Engineer: The target is the BAG domain of Arabidopsis thaliana BAG family molecular chaperone regulator 3: SISDISFEVDRLAGQVSAFETVINKGGKVEEKSLVNLIEMLMNQLLRLDAIIADGDVKLMRKMQVQRVQKYVEALDLLK

The starting binder is an antibody Fv: VH: QVQLVQSGAEVKKPGASVKVSCKASGYTFTTDSDHWVRQAPGQGLEWMGYILPRNGKTKYNEKFKGKATMTSDTSASTAYMELSSLRSDDTAVYYCARASLKDDGFAYWGQGTTVTVSS VL: DIVMTQSPSTLSASVGDRVTITCKASQSVASFLAWYQQKPGKAPKLLISDASTLQSGVPSRFSGSGSGTEFTLTISSLQPDDFATYFCQQDFYSPLTFGQGTKLEIK

The predicted pose of the binder on its target:
Amino acid sequence: SISDISFEVDRLAGQVSAFETVINKGGKVEEKSLVNLIEMLMNQLLRLDAIIADGDVKLMRKMQVQRVQKYVEALDLLK
Amino acid sequence: QVQLVQSGAEVKKPGASVKVSCKASGYTFTTDSDHWVRQAPGQGLEWMGYILPRNGKTKYNEKFKGKATMTSDTSASTAYMELSSLRSDDTAVYYCARASLKDDGFAYWGQGTTVTVSS
Amino acid sequence: DIVMTQSPSTLSASVGDRVTITCKASQSVASFLAWYQQKPGKAPKLLISDASTLQSGVPSRFSGSGSGTEFTLTISSLQPDDFATYFCQQDFYSPLTFGQGTKLEIK
Repeated sequence: SISDISFEVDRLAGQVSAFETVINKGGKVEEKSLVNLIEMLMNQLLRLDAIIADGDVKLMRKMQVQRVQKYVEALDLLK
Repeated sequence: QVQLVQSGAEVKKPGASVKVSCKASGYTFTTDSDHWVRQAPGQGLEWMGYILPRNGKTKYNEKFKGKATMTSDTSASTAYMELSSLRSDDTAVYYCARASLKDDGFAYWGQGTTVTVSS
Repeated sequence: DIVMTQSPSTLSASVGDRVTITCKASQSVASFLAWYQQKPGKAPKLLISDASTLQSGVPSRFSGSGSGTEFTLTISSLQPDDFATYFCQQDFYSPLTFGQGTKLEIK
């Protein structure tokens, strides 16, 4: 369901925030760790894509797609 | 760049069937959906349905259930639409179109395949 | 099915004019609306997605606005390349539906 996917995206967002904090304070994050997190986020897009949705459900799916896209973009900038 | 190249024009008799192909070249996201849109001569655009190449799931416009069958071959990067029991009012240009990440509109279109049904 | 009604059906205008095309939905489609340009013998070309998002490579003279049931496409200063038929399309409810088209002709 979209709610299950939203929960997983929330969890992954916490990891994105943690990596951002480390790098912004001058620390290092291995590129492999950033790539792995991107892959986990991309898997959520595949889950969202599998949902056939109309109306309000489609709007909710779009919101999660936009969230995932922004997190992936943020991680690409940290690489 | 993504390009969609469709199979050539077809002339068919009533009662026959036709299978139109749509091959994607260039970079393709796995979350794209393959849509089919028809345009009868001098008319507007009519959405027929889509297929998700990743898992084969389809959604048809109810008007075309039983008329159109959509399939895909992900290893060949090709989507197909078969039209059965052709009638003269099936004469139209048939476009494939792709939406990336759903809800972004159809950014990529094939060149169209003209299907003419005449006796 | 959601009916998309465009106005006007035909529009004659001169180079340099500001042109506005309206699309009305029979019920709310939120912001799930796209605008396309189509020239004779060619596939449609996406101009605007999500009601107002200009597509890459589309001149900035094109803009879209609206939400819910009423949407507009505006060309701020008409150019010779803009002669075409324009379609709106909703993608909120199946079946996806297009407006009947607006033919833009040069005067």

Where do they meet?

Analyst: The heavy chain (HC) covers target helix residues L45, L46, D49, A50 and V65, plus loop residue I52. The light chain (LC) meets target loop residues D54 and G55 and helical K58, L59 and K62. Numbering runs sequentially along each chain. All structures and binding effects here are computed, not measured.

Engineer: What do HC T31I and LC D91S do together?

Analyst: Predicted binding is about the same, so the starting design remains the parent, our running best. Isoleucine lies against target L45, L46 and D49, as threonine does. Serine gives up a salt bridge to target K58 but keeps the backbone hydrogen bond, while HC K102 pairs with target E73.

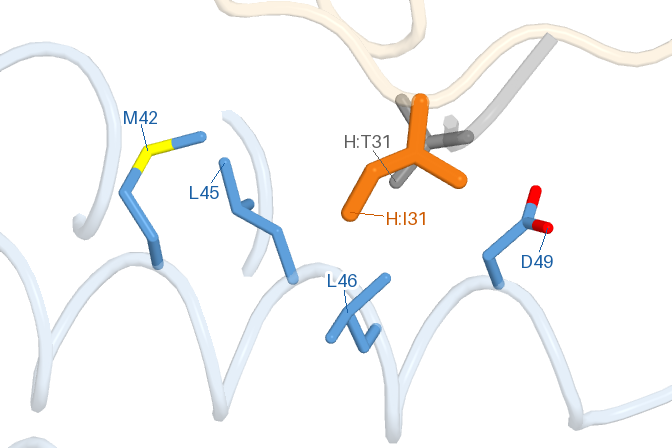
HC T31I by target M42, L45, L46 and D49, with the old side chain gray, the new orange and the target blue. Only one of the repeated predictions is pictured each time, with dashes for its possible hydrogen bonds; the description keeps to bonds found in a majority of the models.

Engineer: And LC F92Y?

Analyst: It is predicted to bind about equally well. Both rings rest on target G55 with the same backbone-to-backbone hydrogen bond. The added hydroxyl bonds to target D56 without evident benefit.

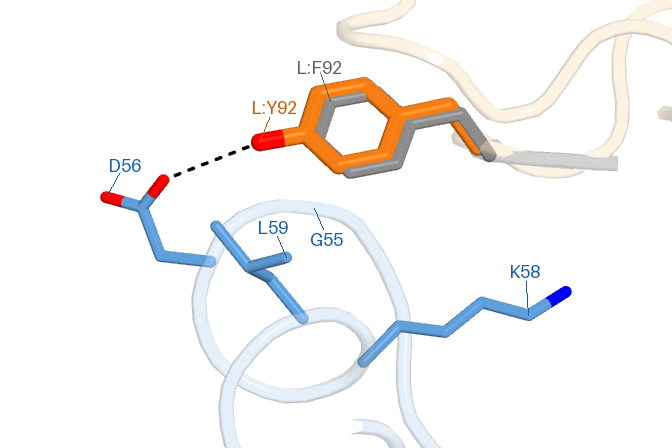
LC F92Y by target G55, D56, K58 and L59.

Engineer: How about HC Y50V with LC F32I?

Analyst: Predicted binding hardly changes. Valine loses a marginal contact with target I52, and isoleucine keeps target L59 and K62 but leaves K58. New contacts, including a salt bridge from HC K59 to target D54, may compensate.

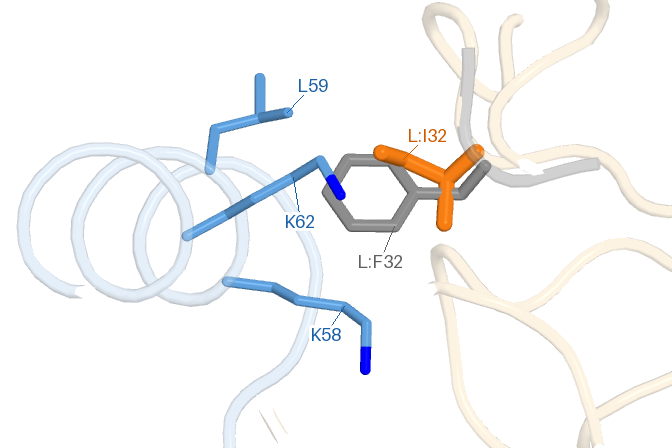
LC F32I by target K58, L59 and K62.

Engineer: What happens with LC F92N?

Analyst: This mutant is a comparable predicted binder, so the parent stays. The pose differs, however: asparagine bonds to the backbone of target A53, and the contacts with G55 disappear. Similar outcomes can conceal different interfaces.

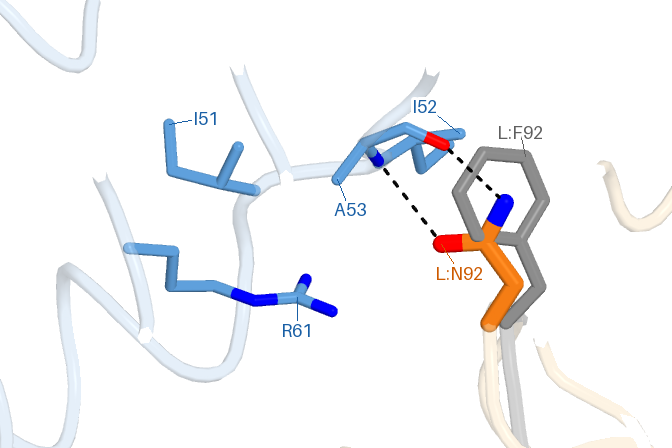
LC F92N, with the old binder overlaid on the new pose, by target I51, I52, A53 and R61.

Engineer: And LC D91S with LC L96F?

Analyst: Predicted binding is stronger, and this mutant becomes the parent. Serine keeps the backbone bond to target K58, whose salt bridge passes from LC D91 to HC D104. Phenylalanine grazes target D54 and K58, where leucine has no lasting contact. The larger ring may fill space better, but this pair alone cannot assign credit.

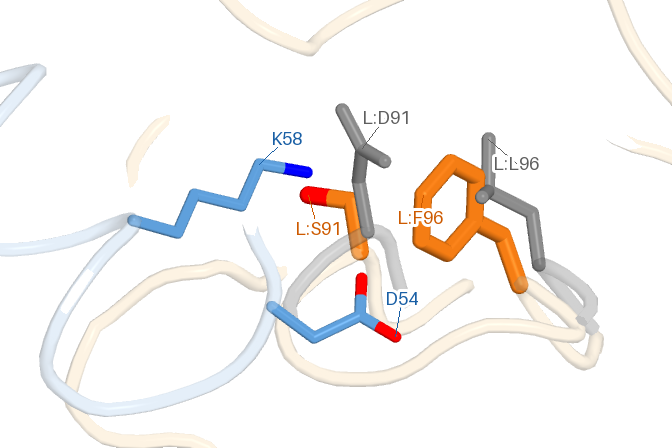
LC D91S and LC L96F by target D54 and K58.

Engineer: What does HC R54H do?

Analyst: It leaves predicted binding essentially unchanged. In the parent, arginine touches target L46, bonds to its backbone and forms a salt bridge with D49. Histidine keeps none of this, so the contacts do not explain the tolerance.

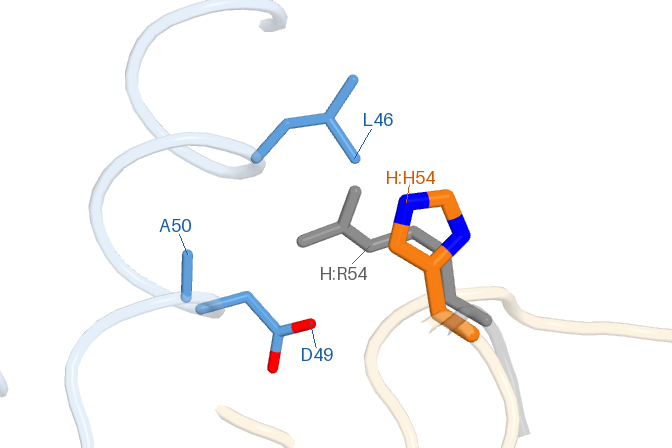
HC R54H by target L46, D49 and A50.

Engineer: And HC L52N?

Analyst: That substitution is predicted to strengthen binding and is carried forward. Leucine in this CDR-H2 position leans on target I52, whereas asparagine hydrogen-bonds to both the backbone and side chain of target D49. A small amide that donates hydrogen bonds plausibly suits this acidic spot, even though HC R54 lets go of target L46.

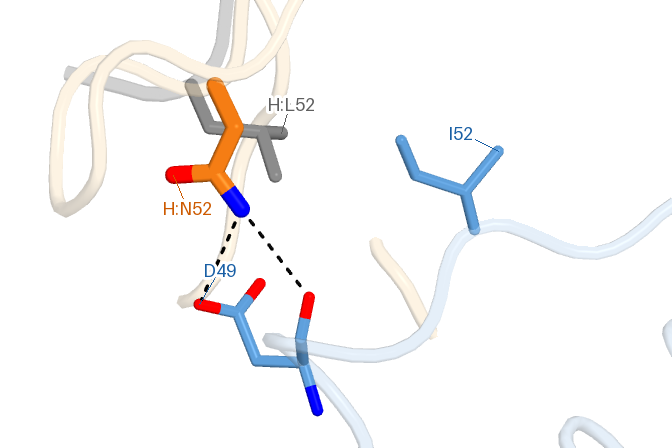
HC L52N by target D49 and I52.

Engineer: What about HC N55S with HC K57N?

Analyst: The mutant is predicted to bind worse, and the parent stands. Locally, little changes: HC position 55 still skims target A50, and HC position 57 keeps its bond to the A50 backbone and its contact with I52. The cost may lie in CDR-H3, where HC L101 leaves target D49 and V65, and HC K102 trades target Q69 for D49.

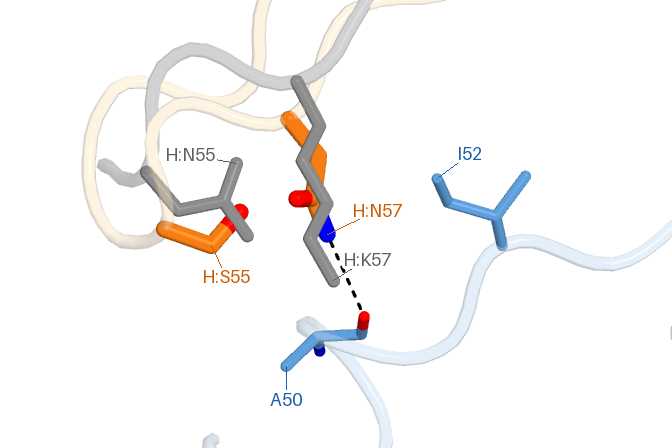
HC K57N and HC N55S by target A50 and I52.

Engineer: And HC T31I with HC K57N?

Analyst: Predicted binding is weaker, so neither is kept. Isoleucine expands a faint contact with target D49 into packing across L45, L46 and D49. But the pose shifts, and HC positions 57 and 52 lose their bonds to the backbones of target A50 and D49, respectively. Both weaker mutants share HC K57N, making it suspect, though it never appears alone.

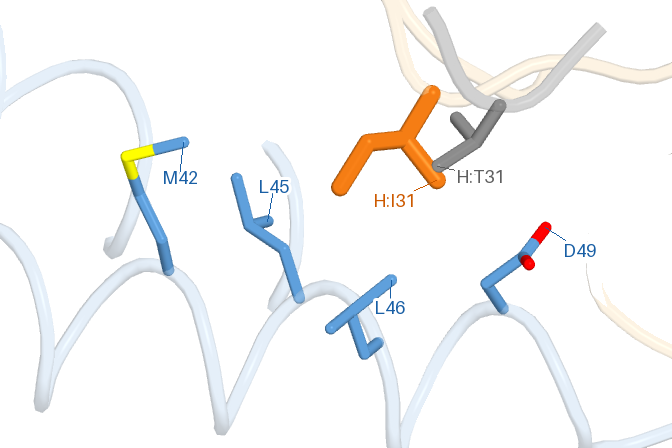
HC T31I by target M42, L45, L46 and D49.

Engineer: What if LC S91D restores the aspartate?

Analyst: Predicted binding holds level, and serine stays. The backbone bond to target K58 persists, while HC D103 replaces HC D104 as that lysine's partner. This suggests that LC L96F, more than LC D91S, accounts for their joint gain.

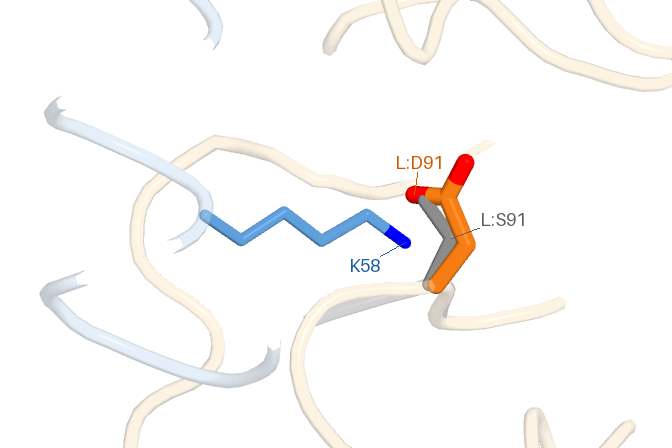
LC S91D by target K58.

Engineer: How do HC D104E and LC D50E fare?

Analyst: Together they are predicted to weaken binding slightly and are dropped. The glutamates keep their respective salt bridges to target K58 and K62 and add packing, and HC E104 also reaches target R61. Those gains do not explain the decline, though longer, more flexible side chains may cost more to hold still.

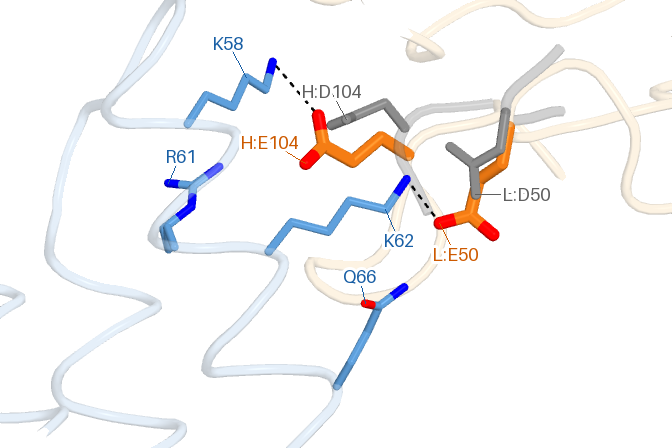
HC D104E and LC D50E by target K58, R61, K62 and Q66.

Engineer: And LC S94F?

Analyst: This mutant is a better predicted binder and becomes the parent. Serine's side-chain hydrogen bond to target D54 goes, but the backbone bond remains, and the ring spreads from CDR-L3 across target I52, A53 and D54. HC K59 also settles against target I52. Covering this partly nonpolar loop probably outweighs the lost polar contact.

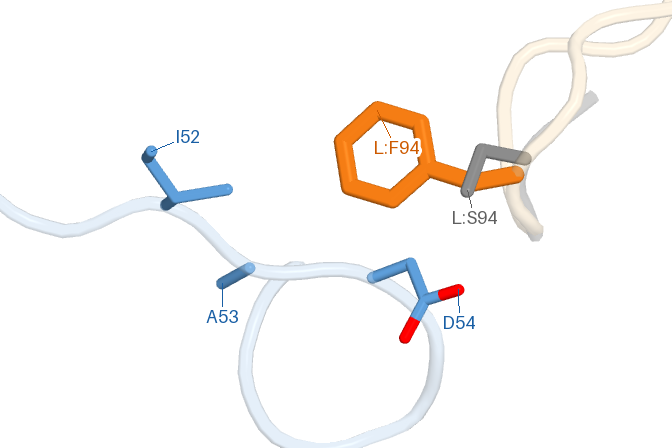
LC S94F by target I52, A53 and D54.

Engineer: What does HC T58F do?

Analyst: Predicted binding is much the same. Either side chain only brushes target I52, so the ring seems to have little to cover.

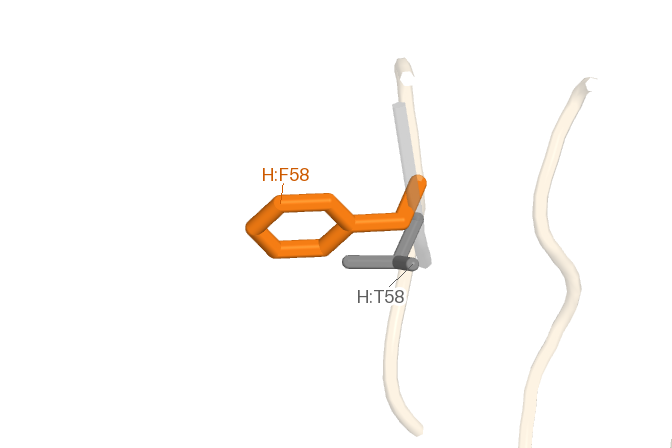
HC T58F, with no target residue near enough to draw.

Engineer: And LC S91Q?

Analyst: It is predicted to bind about as well as the parent. Glutamine bonds to target K58 through its backbone, as serine and aspartate do, which may explain this position's tolerance. Elsewhere, HC D104 gains a salt bridge to target K62, while HC K57 releases target A50 and I52.

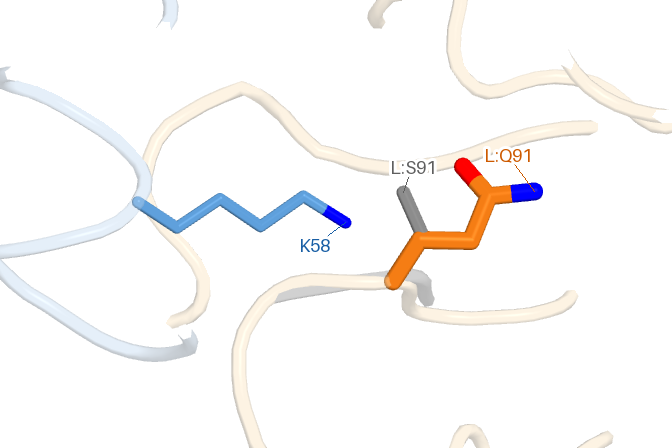
LC S91Q by target K58.

Engineer: How about HC K57L?

Analyst: The mutant is an equivalent predicted binder, and lysine stays. Leucine keeps the contact with target I52 without bonding to the A50 backbone. Neither that bond nor the positive charge seems essential, so losing them cannot by itself explain the HC K57N mutants.

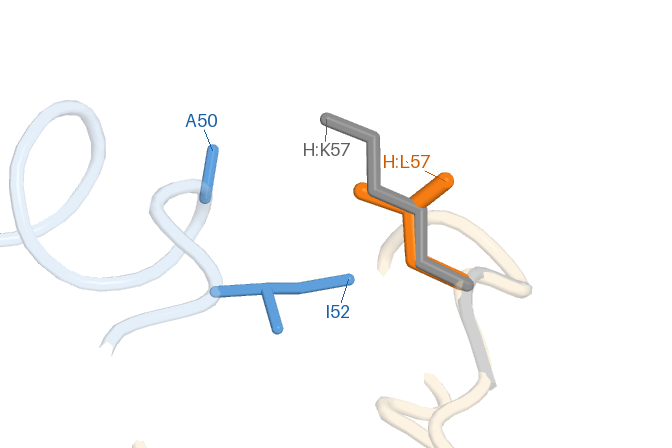
HC K57L by target A50 and I52.

Engineer: And HC N52L with LC F92D?

Analyst: This is a poorer predicted binder, so the parent is retained. Leucine forfeits the hydrogen bonds to target D49, although HC R54 regains target L46. Aspartate keeps the backbone bond to target G55 but loses the ring's packing. The earlier gain from HC L52N suggests that reversing it contributes, while the share of LC F92D remains unresolved.

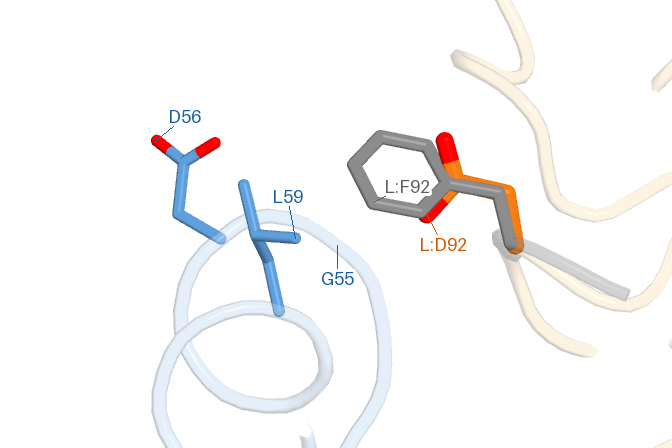
LC F92D by target G55, D56 and L59.

Engineer: Which design is best overall?

Analyst: The one carrying HC L52N with LC D91S, S94F and L96F. It is predicted to bind far better than the start, with a confidently modelled interface: VH: QVQLVQSGAEVKKPGASVKVSCKASGYTFTTDSDHWVRQAPGQGLEWMGYINPRNGKTKYNEKFKGKATMTSDTSASTAYMELSSLRSDDTAVYYCARASLKDDGFAYWGQGTTVTVSS VL: DIVMTQSPSTLSASVGDRVTITCKASQSVASFLAWYQQKPGKAPKLLISDASTLQSGVPSRFSGSGSGTEFTLTISSLQPDDFATYFCQQSFYFPFTFGQGTKLEIK

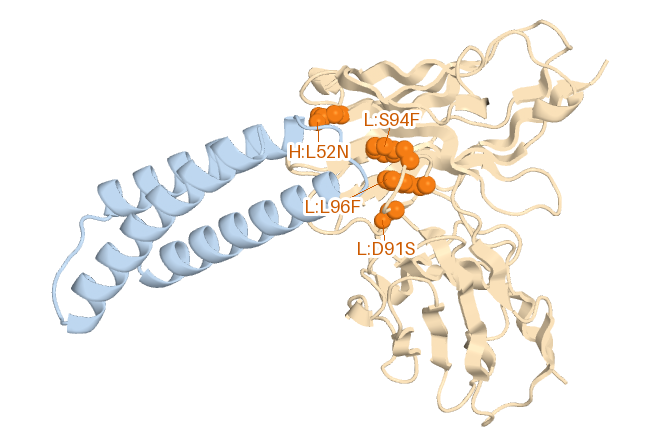
The final complex, with the target pale blue, the binder pale orange and side chains that differ from the start as orange spheres.

Engineer: What does this target want from a binder?

Analyst: The predictions most clearly favor a small hydrogen-bonding amide at HC 52, facing target D49, and an aromatic ring at LC 94, covering target I52 through D54. Phenylalanine at LC 96 has less direct support.

Around these, the modelled interface uses hydrophobic HC L101 against target L48, D49, R61 and V65, and LC F32 against target K58, L59 and K62. HC D104 and LC D50 pair with those lysines, with aspartates slightly favored over a pair of glutamates. LC positions 91 and 92 hold target K58 and G55 through backbone bonds and tolerate some side-chain variety.

The predictions argue against returning HC 52 to leucine, and for caution with asparagine at HC 57 and aspartate at LC 92, both seen only in paired substitutions. They show no reward for extra bulk at HC 58, which scarcely reaches the target.